Mutations in a nanobody against UPF0235 protein E3J70_07340

The target was UPF0235 protein E3J70_07340 from Candidatus Heimdallarchaeota archaeon.

Target sequence: MVLRDTISESENNVVLQLQVKPNSKKQEIIVDSFDKKITVFVKAQPDKGKANKELLKFMAKILEKTTSDISIVAGQTSRDKTIIVRNDSKQNVERKILEFERQ

Starting nanobody, numbered sequentially rather than by an antibody scheme: QVQLVESGGGLVQAGGSLRLSCAASGFTFSNLIYRWYRQAPGKEREWVAAIEVAYDSTYYADSVKGRFTISRDNAKNTVYLQMNSLKPEDTAVYYCNVGELDDGVIDPEYWGQGTQVTVSA

Predicted structure:
């Protein structure tokens, strides 16, 4: 059984579960609404330092935040990552992700 | 040398409680994040909870939210996981992890050896 809590709240912060695909031709974000899975494609090689930095910058762009508003709290060496978005709501984060994906 | 030692695991009946401890030593870092992970037999290790020391902010996986509490004691350099309303599916080896948070990325990371938690029906 797969847990389906891709976006949740903790106090005034949002917890996101992401799959990250490095070494891609372009940056993309794809939402599977049925399974509530979010996949983020980044260009950087799987060198986790570079891919993680690119991931944070791309997520900050999508969410209209700065990189200091976002942290990877789990999965630093894994493609399955947990990130925190500070001072936001589940509804606003989900809306911005879906709006960006449709562009 | 950075060392992490977990303790407090054991056998408990469903509905019961346990408190895990993670004693840390050898740190000189100021911007730390502590995390608990767990791994059940035949399953991938999964994140459970985190605490950012600088902000005293806590975060939980949805499967444990409302039942588990992560906390710390700065004087003892120890992080705790209070586990209430335990379920058989909480059965796993629990690992403590710590690292320095640098611009949203954690590096280096240090792991404990783990402590077994078994929840009987």
């Amino acid at each position: 059984m797969v847990l389906r809590d891709t976006i949740s709240e903790s106090e005034n912060n949002v917890v996101l579960q992401l799959q990250v695909k490095p070494n891609s031709k372009k940056q993309e974000i794809i939402v599977d609404s049925f399974d509530k899975k979010i996949t983020v494609f980044v260009k950087a090689q799987p060198d986790k330092g570079k891919a993680n930095k690119e991931l944070l910058k791309f997520m900050a762009k999508i969410l209209e935040k700065t990189t200091s508003d976002i942290s990877i709290v789990a999965g630093q060496t894994s493609r399955d990552k947990t990130i925190i978005v500070r001072n936001d709501s589940k509804q606003n984060v989900e809306r911005k992700i879906l709006e960006f994906e449709r562009q | 040398q950075v060392q992490l030692v977990e303790s407090g695991g054991g056998l408990v009946q469903a509905g019961g409680s346990l408190r895990l401890s993670c004693a840390a030593s050898g740190f000189t870092f100021s911007n730390l994040i502590y995390r608990w992970y767990r791994q059940a037999p035949g399953k991938e290790r999964e994140w459970v909870a985190a605490i950012e020391v600088a902000y005293d902010s806590t975060y939980y996986a949805d499967s444990v939210k409302g039942r588990f509490t992560i906390s710390r004691d700065n004087a003892k350099n120890t992080v705790y996981l209070q586990m209430n309303s335990l379920k058989p599916e909480d059965t796993a080896v629990y690992y403590c992890n710590v690292g320095e948070l640098d611009d949203g990325v954690i590096d280096p990371e240090y792991w404990g050896q783990g402590t077994q938690v078994t929840v009987s029906a």

All the structures and binding effects described here were computed predictions, and none was measured in a laboratory.

1. The first variant, I33T/Y59D/L101G, was a far poorer predicted binder than the starting design. Binder I33 had rested on target V73, Y59 had covered target N13 and I84, and L101 had only grazed the surface. With all three made smaller, no reliable complex emerged, perhaps because too much nonpolar surface was lost.

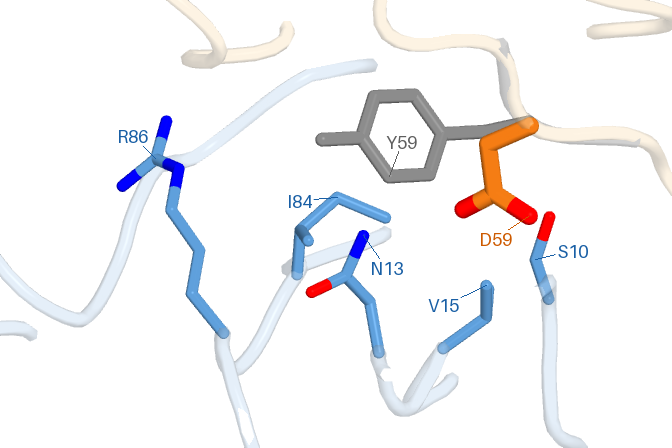
Y59D is overlaid on the earlier pose near target N13 and I84, with the old side chain gray, the new one orange and target residues blue. The close-ups each come from a single predicted structure, whose polar contacts are dashed; some don't hold up in repeat predictions, and the text doesn't count them.

2. With F29S/S57A/I106P, the modelled interaction got stronger, and this variant became the current lead. In CDR3, proline kept isoleucine's contact with target Q76 and added target I72, possibly by stiffening the loop. Binder S29 and A57 made little or no contact, although the credit could not be divided. Elsewhere, binder E52 gained a hydrogen bond to target S71, while binder Y55 and Y59 settled against target R86 and V73, respectively.

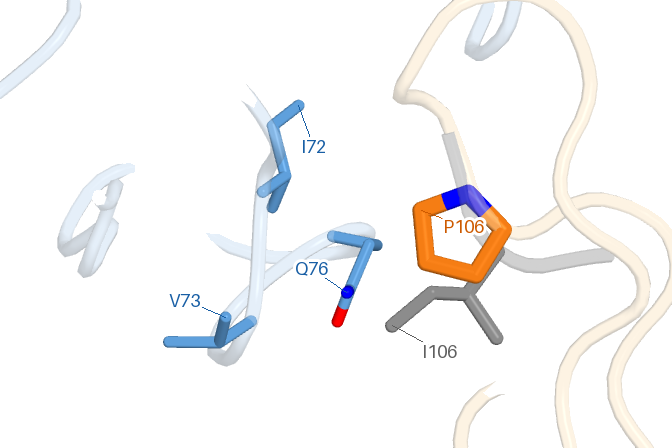
I106P is shown beside target I72, V73 and Q76.

3. P106I/D107V/E109D made the modelled interaction much weaker. Binder P106 had lain against target I72 and Q76, whereas the two acidic residues had hardly reached the target. The variant could not be placed with confidence. Losing proline may have contributed, though the starting design had formed a complex without it.

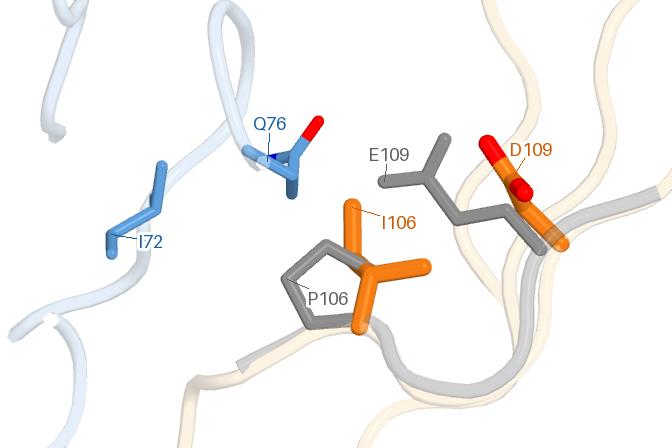
P106I and E109D appear with target I72 and Q76.

4. Next came G104H/V105S/E109L, a much poorer predicted binder. Binder G104 had made a backbone-to-backbone hydrogen bond with target I72, and V105 had leaned on target N52. No dependable arrangement remained. Such a close approach between backbones may leave little room for histidine.

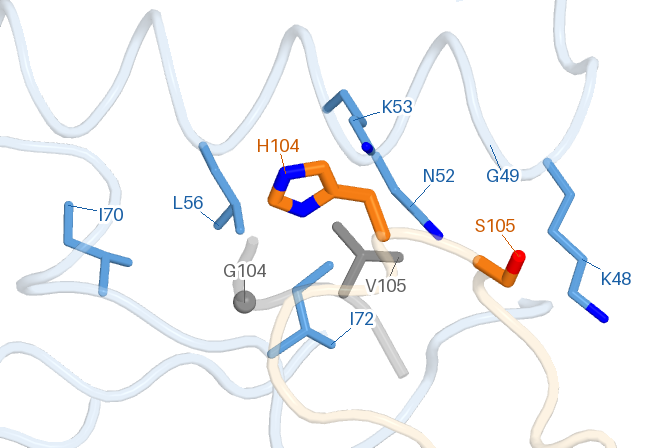
G104H and V105S are laid onto the earlier pose near target N52, L56 and I72.

5. V105I/P106V was a poorer predicted binder than the current lead. The larger binder I105 reached beyond target N52 to K53 and L56, but V106 lost proline's contact with target I72. Binder Y59 also left target V73, and the salt bridge from binder D102 to target K53 disappeared.

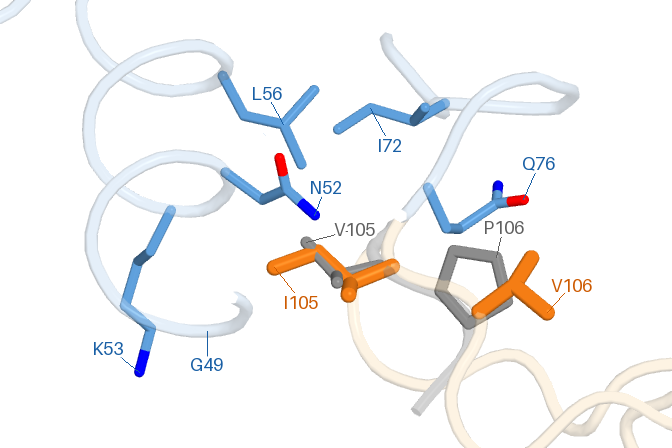
V105I and P106V are drawn with target N52, K53, L56, I72 and Q76.

6. The modelled interaction got much stronger with L101M/V105I, which became the current lead. Binder I105 again spread across target N52, K53 and L56, and the salt bridge to K53 was again lost. Binder M101 just brushed target S71 and I72, where leucine had made no lasting contact. Fuller nonpolar packing with P106 retained was a plausible explanation, but methionine's share was not isolated.

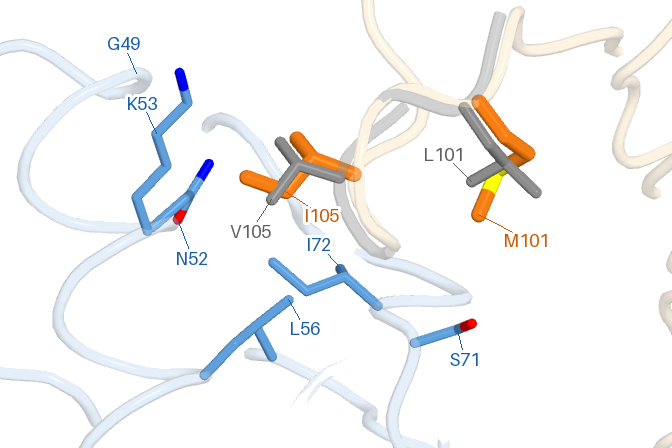
V105I and L101M are shown with target N52, K53, L56, S71 and I72.

7. Y55F/G104A/E109D gave a far poorer predicted binder, with no convincing placement. All three original residues had made hydrogen bonds: Y55 to the backbone of target S68, G104 to that of target I72, and E109 to target Q76. Even a methyl group at binder position 104 may have been too much, although shortening E109 could also have mattered.

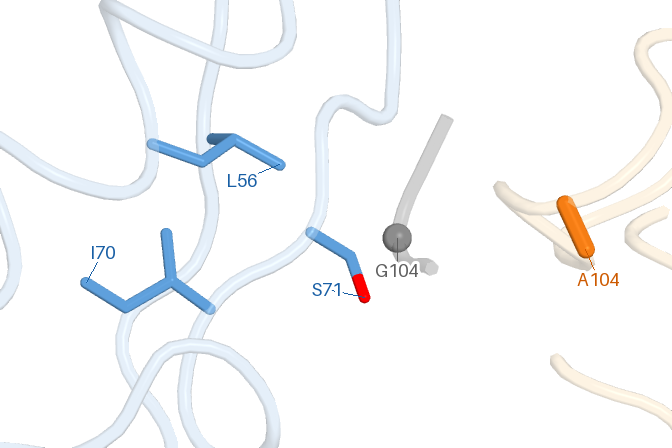
G104A is superimposed on the earlier pose beside target L56, I70 and S71.

8. After R35I/I105L, the modelled interaction was much weaker. Binder R35 had hydrogen-bonded to target Q76 and the backbone of V73; isoleucine, lacking side-chain donors, merely rested on V73. Binder L105 traded target L56 for I72, and the binder's framework residue W47 lost target V73 and A74. Either mutation could have been responsible.

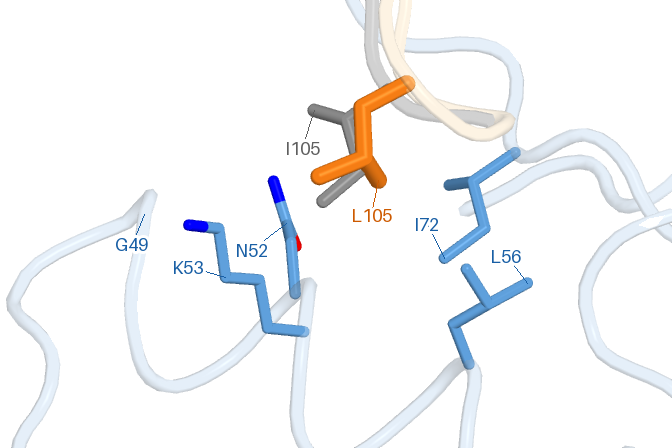
I105L appears among target N52, K53, L56 and I72.

9. Y59F/G104L was a much poorer predicted binder and yielded no trustworthy complex. Phenylalanine preserved the ring that had covered target N13, V73 and I84, while leucine added bulk where the binder's backbone had met target I72. The latter seemed the likelier disruption.

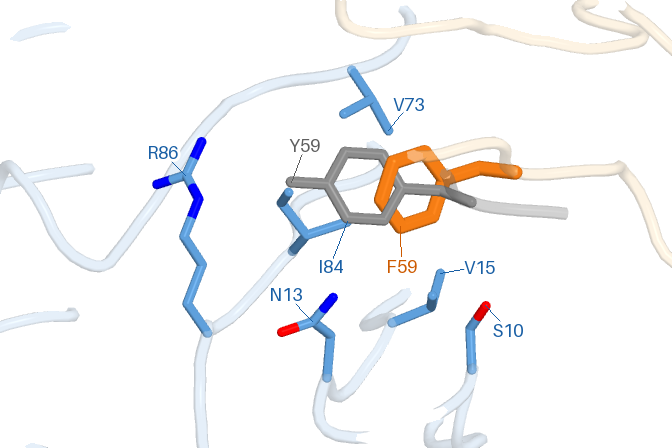
Y59F is shown near target N13, V73, I84 and R86.

10. With S30D/E100Y, the modelled interaction got far weaker, and the nanobody's position became uncertain. Neither original residue had touched the target consistently, so the contacts did not explain this result.

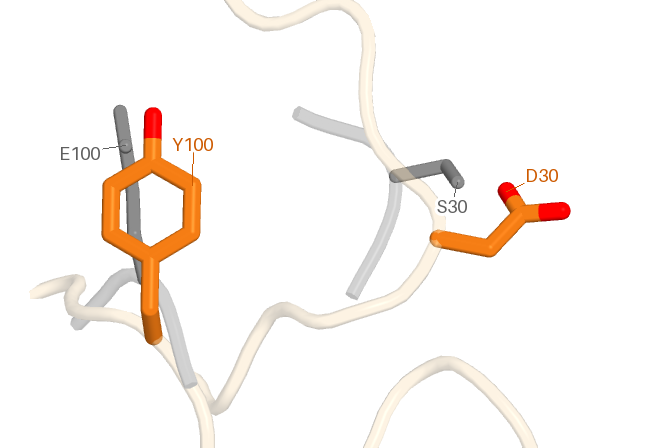
E100Y and S30D are overlaid on the earlier pose, with no target residue close enough to draw.

11. G104L/E109N produced a far poorer predicted binder. It altered the residues hydrogen-bonded to target I72 and Q76, and no reliable binding geometry was found. Glycine can adopt backbone angles that leucine disfavors, which may have mattered here as much as size.

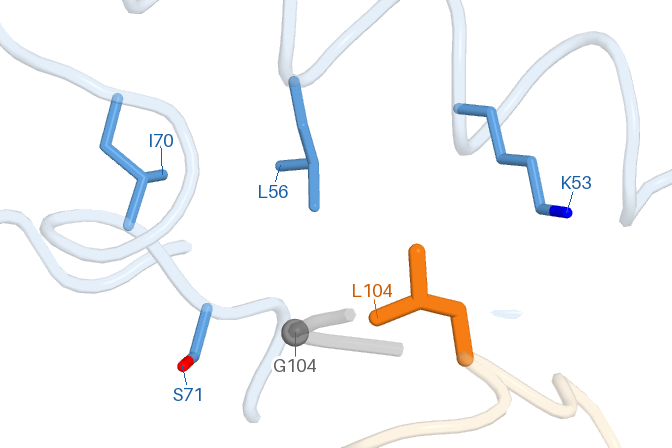
G104L is laid onto the earlier pose near target K53, L56, I70 and S71.

12. The modelled interaction got weaker with Y55E/Y59F. Binder Y55 had bonded to the backbone of target S68 and lain against target R86, but glutamate held neither, despite a charge complementary to arginine. Binder F59 kept target N13 and I84 and exchanged V73 for V15. Hydrogen bonds from binder R35 to target Q76 and binder E52 to target S71 also vanished.

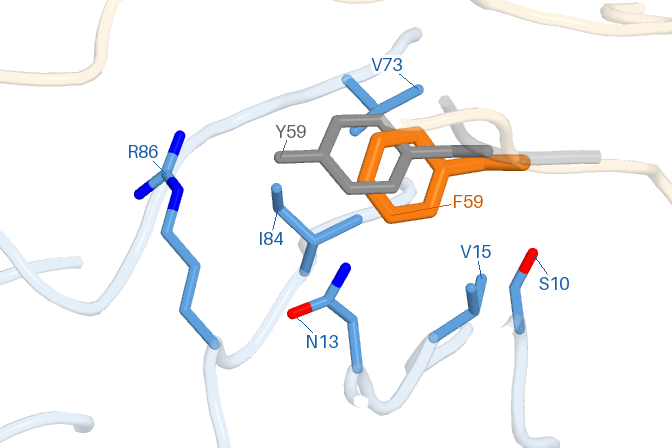
Y59F is drawn beside target N13, V15, V73 and I84.

13. E52D/Y55M/G104I was a much poorer predicted binder. Binder D52 and M55 still met target R86 but lacked the hydrogen bonds to target S71 and S68. Binder I104 lay against target G49, N52 and K53 instead of bonding to I72. The nanobody shifted, and its I33 and R35 let go of target V73; new contacts elsewhere apparently did not compensate.

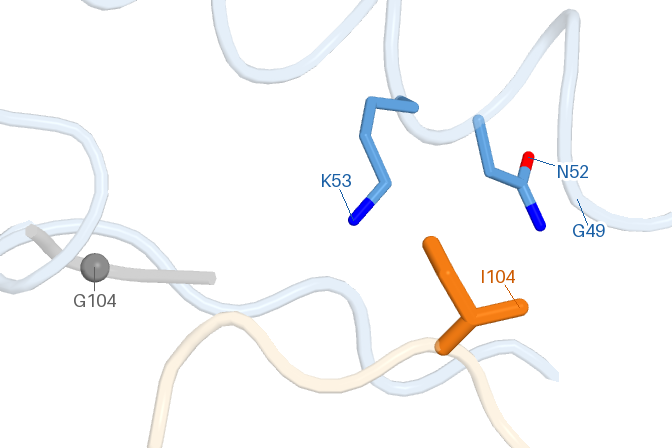
G104I appears with target G49, N52 and K53, with the old binder laid onto the new pose.

14. Y55F/D103Y left the modelled interaction essentially unchanged and was not carried forward. Binder F55 lost the hydrogen bond to target S68 but stayed against target R86, while binder position 103 only skimmed target L56 before and after. This suggested that the ring at binder position 55 mattered more than its hydroxyl.

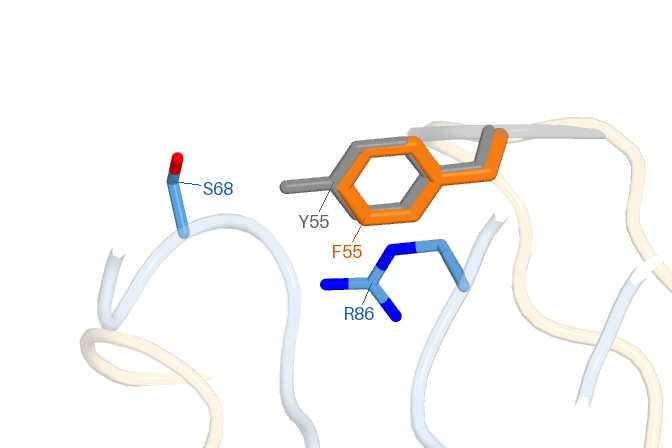
Y55F is shown with target S68 and R86.

15. S30D/D107V/P108E gave a better predicted binder and became the current lead. None of these positions made sustained target contact before or after, so the benefit was presumably indirect. Binder Y59 gained a hydrogen bond to target R86, and binder D62 and I105 reached target S8 and I72, respectively, while binder P106 lost a backbone hydrogen bond to target Q76. S30D and D107V had each appeared in a much poorer variant, showing the risk of blaming every mutation in a group.

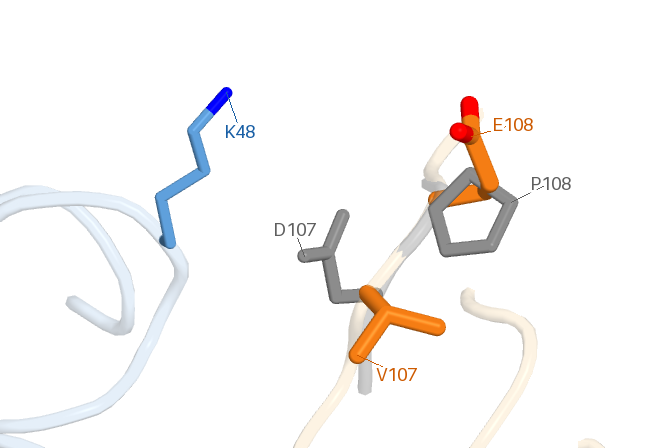
D107V and P108E are drawn with target K48.

16. Under E52G/Y59L/I105R, the modelled interaction got much weaker, leaving no credible placement. Glycine removed the salt bridge to target R86 and the hydrogen bond to target S71, and leucine removed the ring covering target V73 and I84. Arginine put a positive charge where isoleucine had met target K53 and L56. Any of these could have hurt.

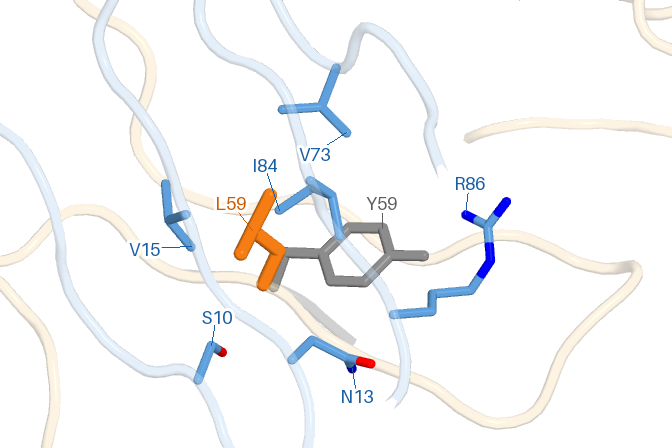
Y59L is superimposed on the earlier pose near target N13, V73, I84 and R86.

17. A57S/P106I/V107P was a far poorer predicted binder, and its orientation on the target was unresolved. Of the original residues, only binder P106 had made substantial contact, with target I72 and Q76. Moving the proline one position along may have reshaped CDR3.

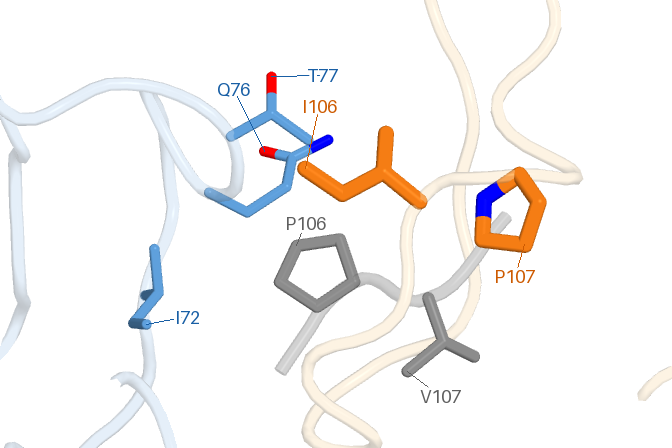
P106I and V107P are overlaid on the earlier pose beside target I72, Q76 and T77.

18. R35Y/T58E made the modelled interaction far weaker. Tyrosine sat against target V73 and A74 and bonded to the A74 backbone, replacing arginine's bonds to target V73 and Q76. Binder position 58 remained peripheral. The nanobody moved, with its W47 losing target V73 and A74 and its Y55 losing the bond to target S68, perhaps to accommodate the rigid ring.

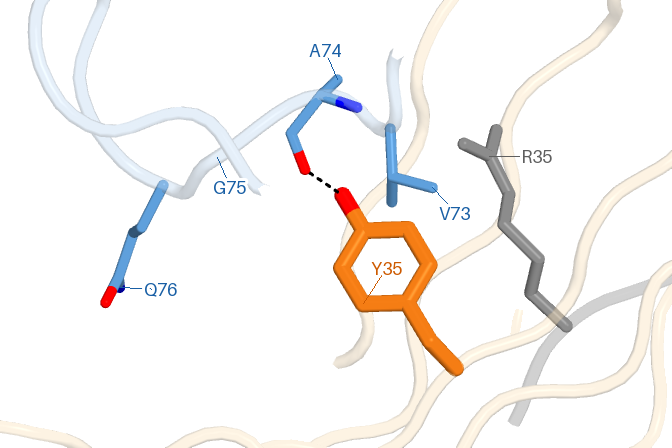
R35Y is shown beside target V73, A74, G75 and Q76.

The best design was variant 15, carrying F29S/S30D/S57A/L101M/V105I/I106P/D107V/P108E. It was a far better predicted binder than the start, with a confidently modelled interface.

Final sequence: QVQLVESGGGLVQAGGSLRLSCAASGFTSDNLIYRWYRQAPGKEREWVAAIEVAYDATYYADSVKGRFTISRDNAKNTVYLQMNSLKPEDTAVYYCNVGEMDDGIPVEEYWGQGTQVTVSA

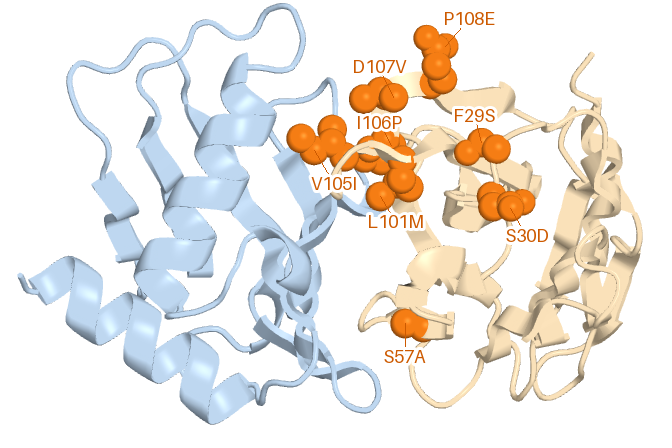
The whole final complex shows the target in pale blue and the binder in pale orange, with side chains that differ from the start as orange spheres.

The predictions favored a binder that gripped the target strand around S71 to A74. In CDR3, that meant glycine at 104 for the backbone bond to target I72, isoleucine at 105 against the target helix bearing N52, K53 and L56, and proline at 106 against target I72 and Q76. Binder R35 supplied hydrogen bonds to target V73 and Q76, and binder E109 also bonded to Q76. The binder's I33, Y37 and W47 provided nonpolar cover around target V73 and A74, though the last two were never varied. Around target R86, the preferred binder residues were glutamate at 52, an aromatic ring at 55 and tyrosine at 59.

The predictions argued against giving binder position 104 a side chain, replacing R35 or P106, shortening E52, or putting charge at 55, 59 or 105. Because every variant combined mutations, each of these preferences remained an inference.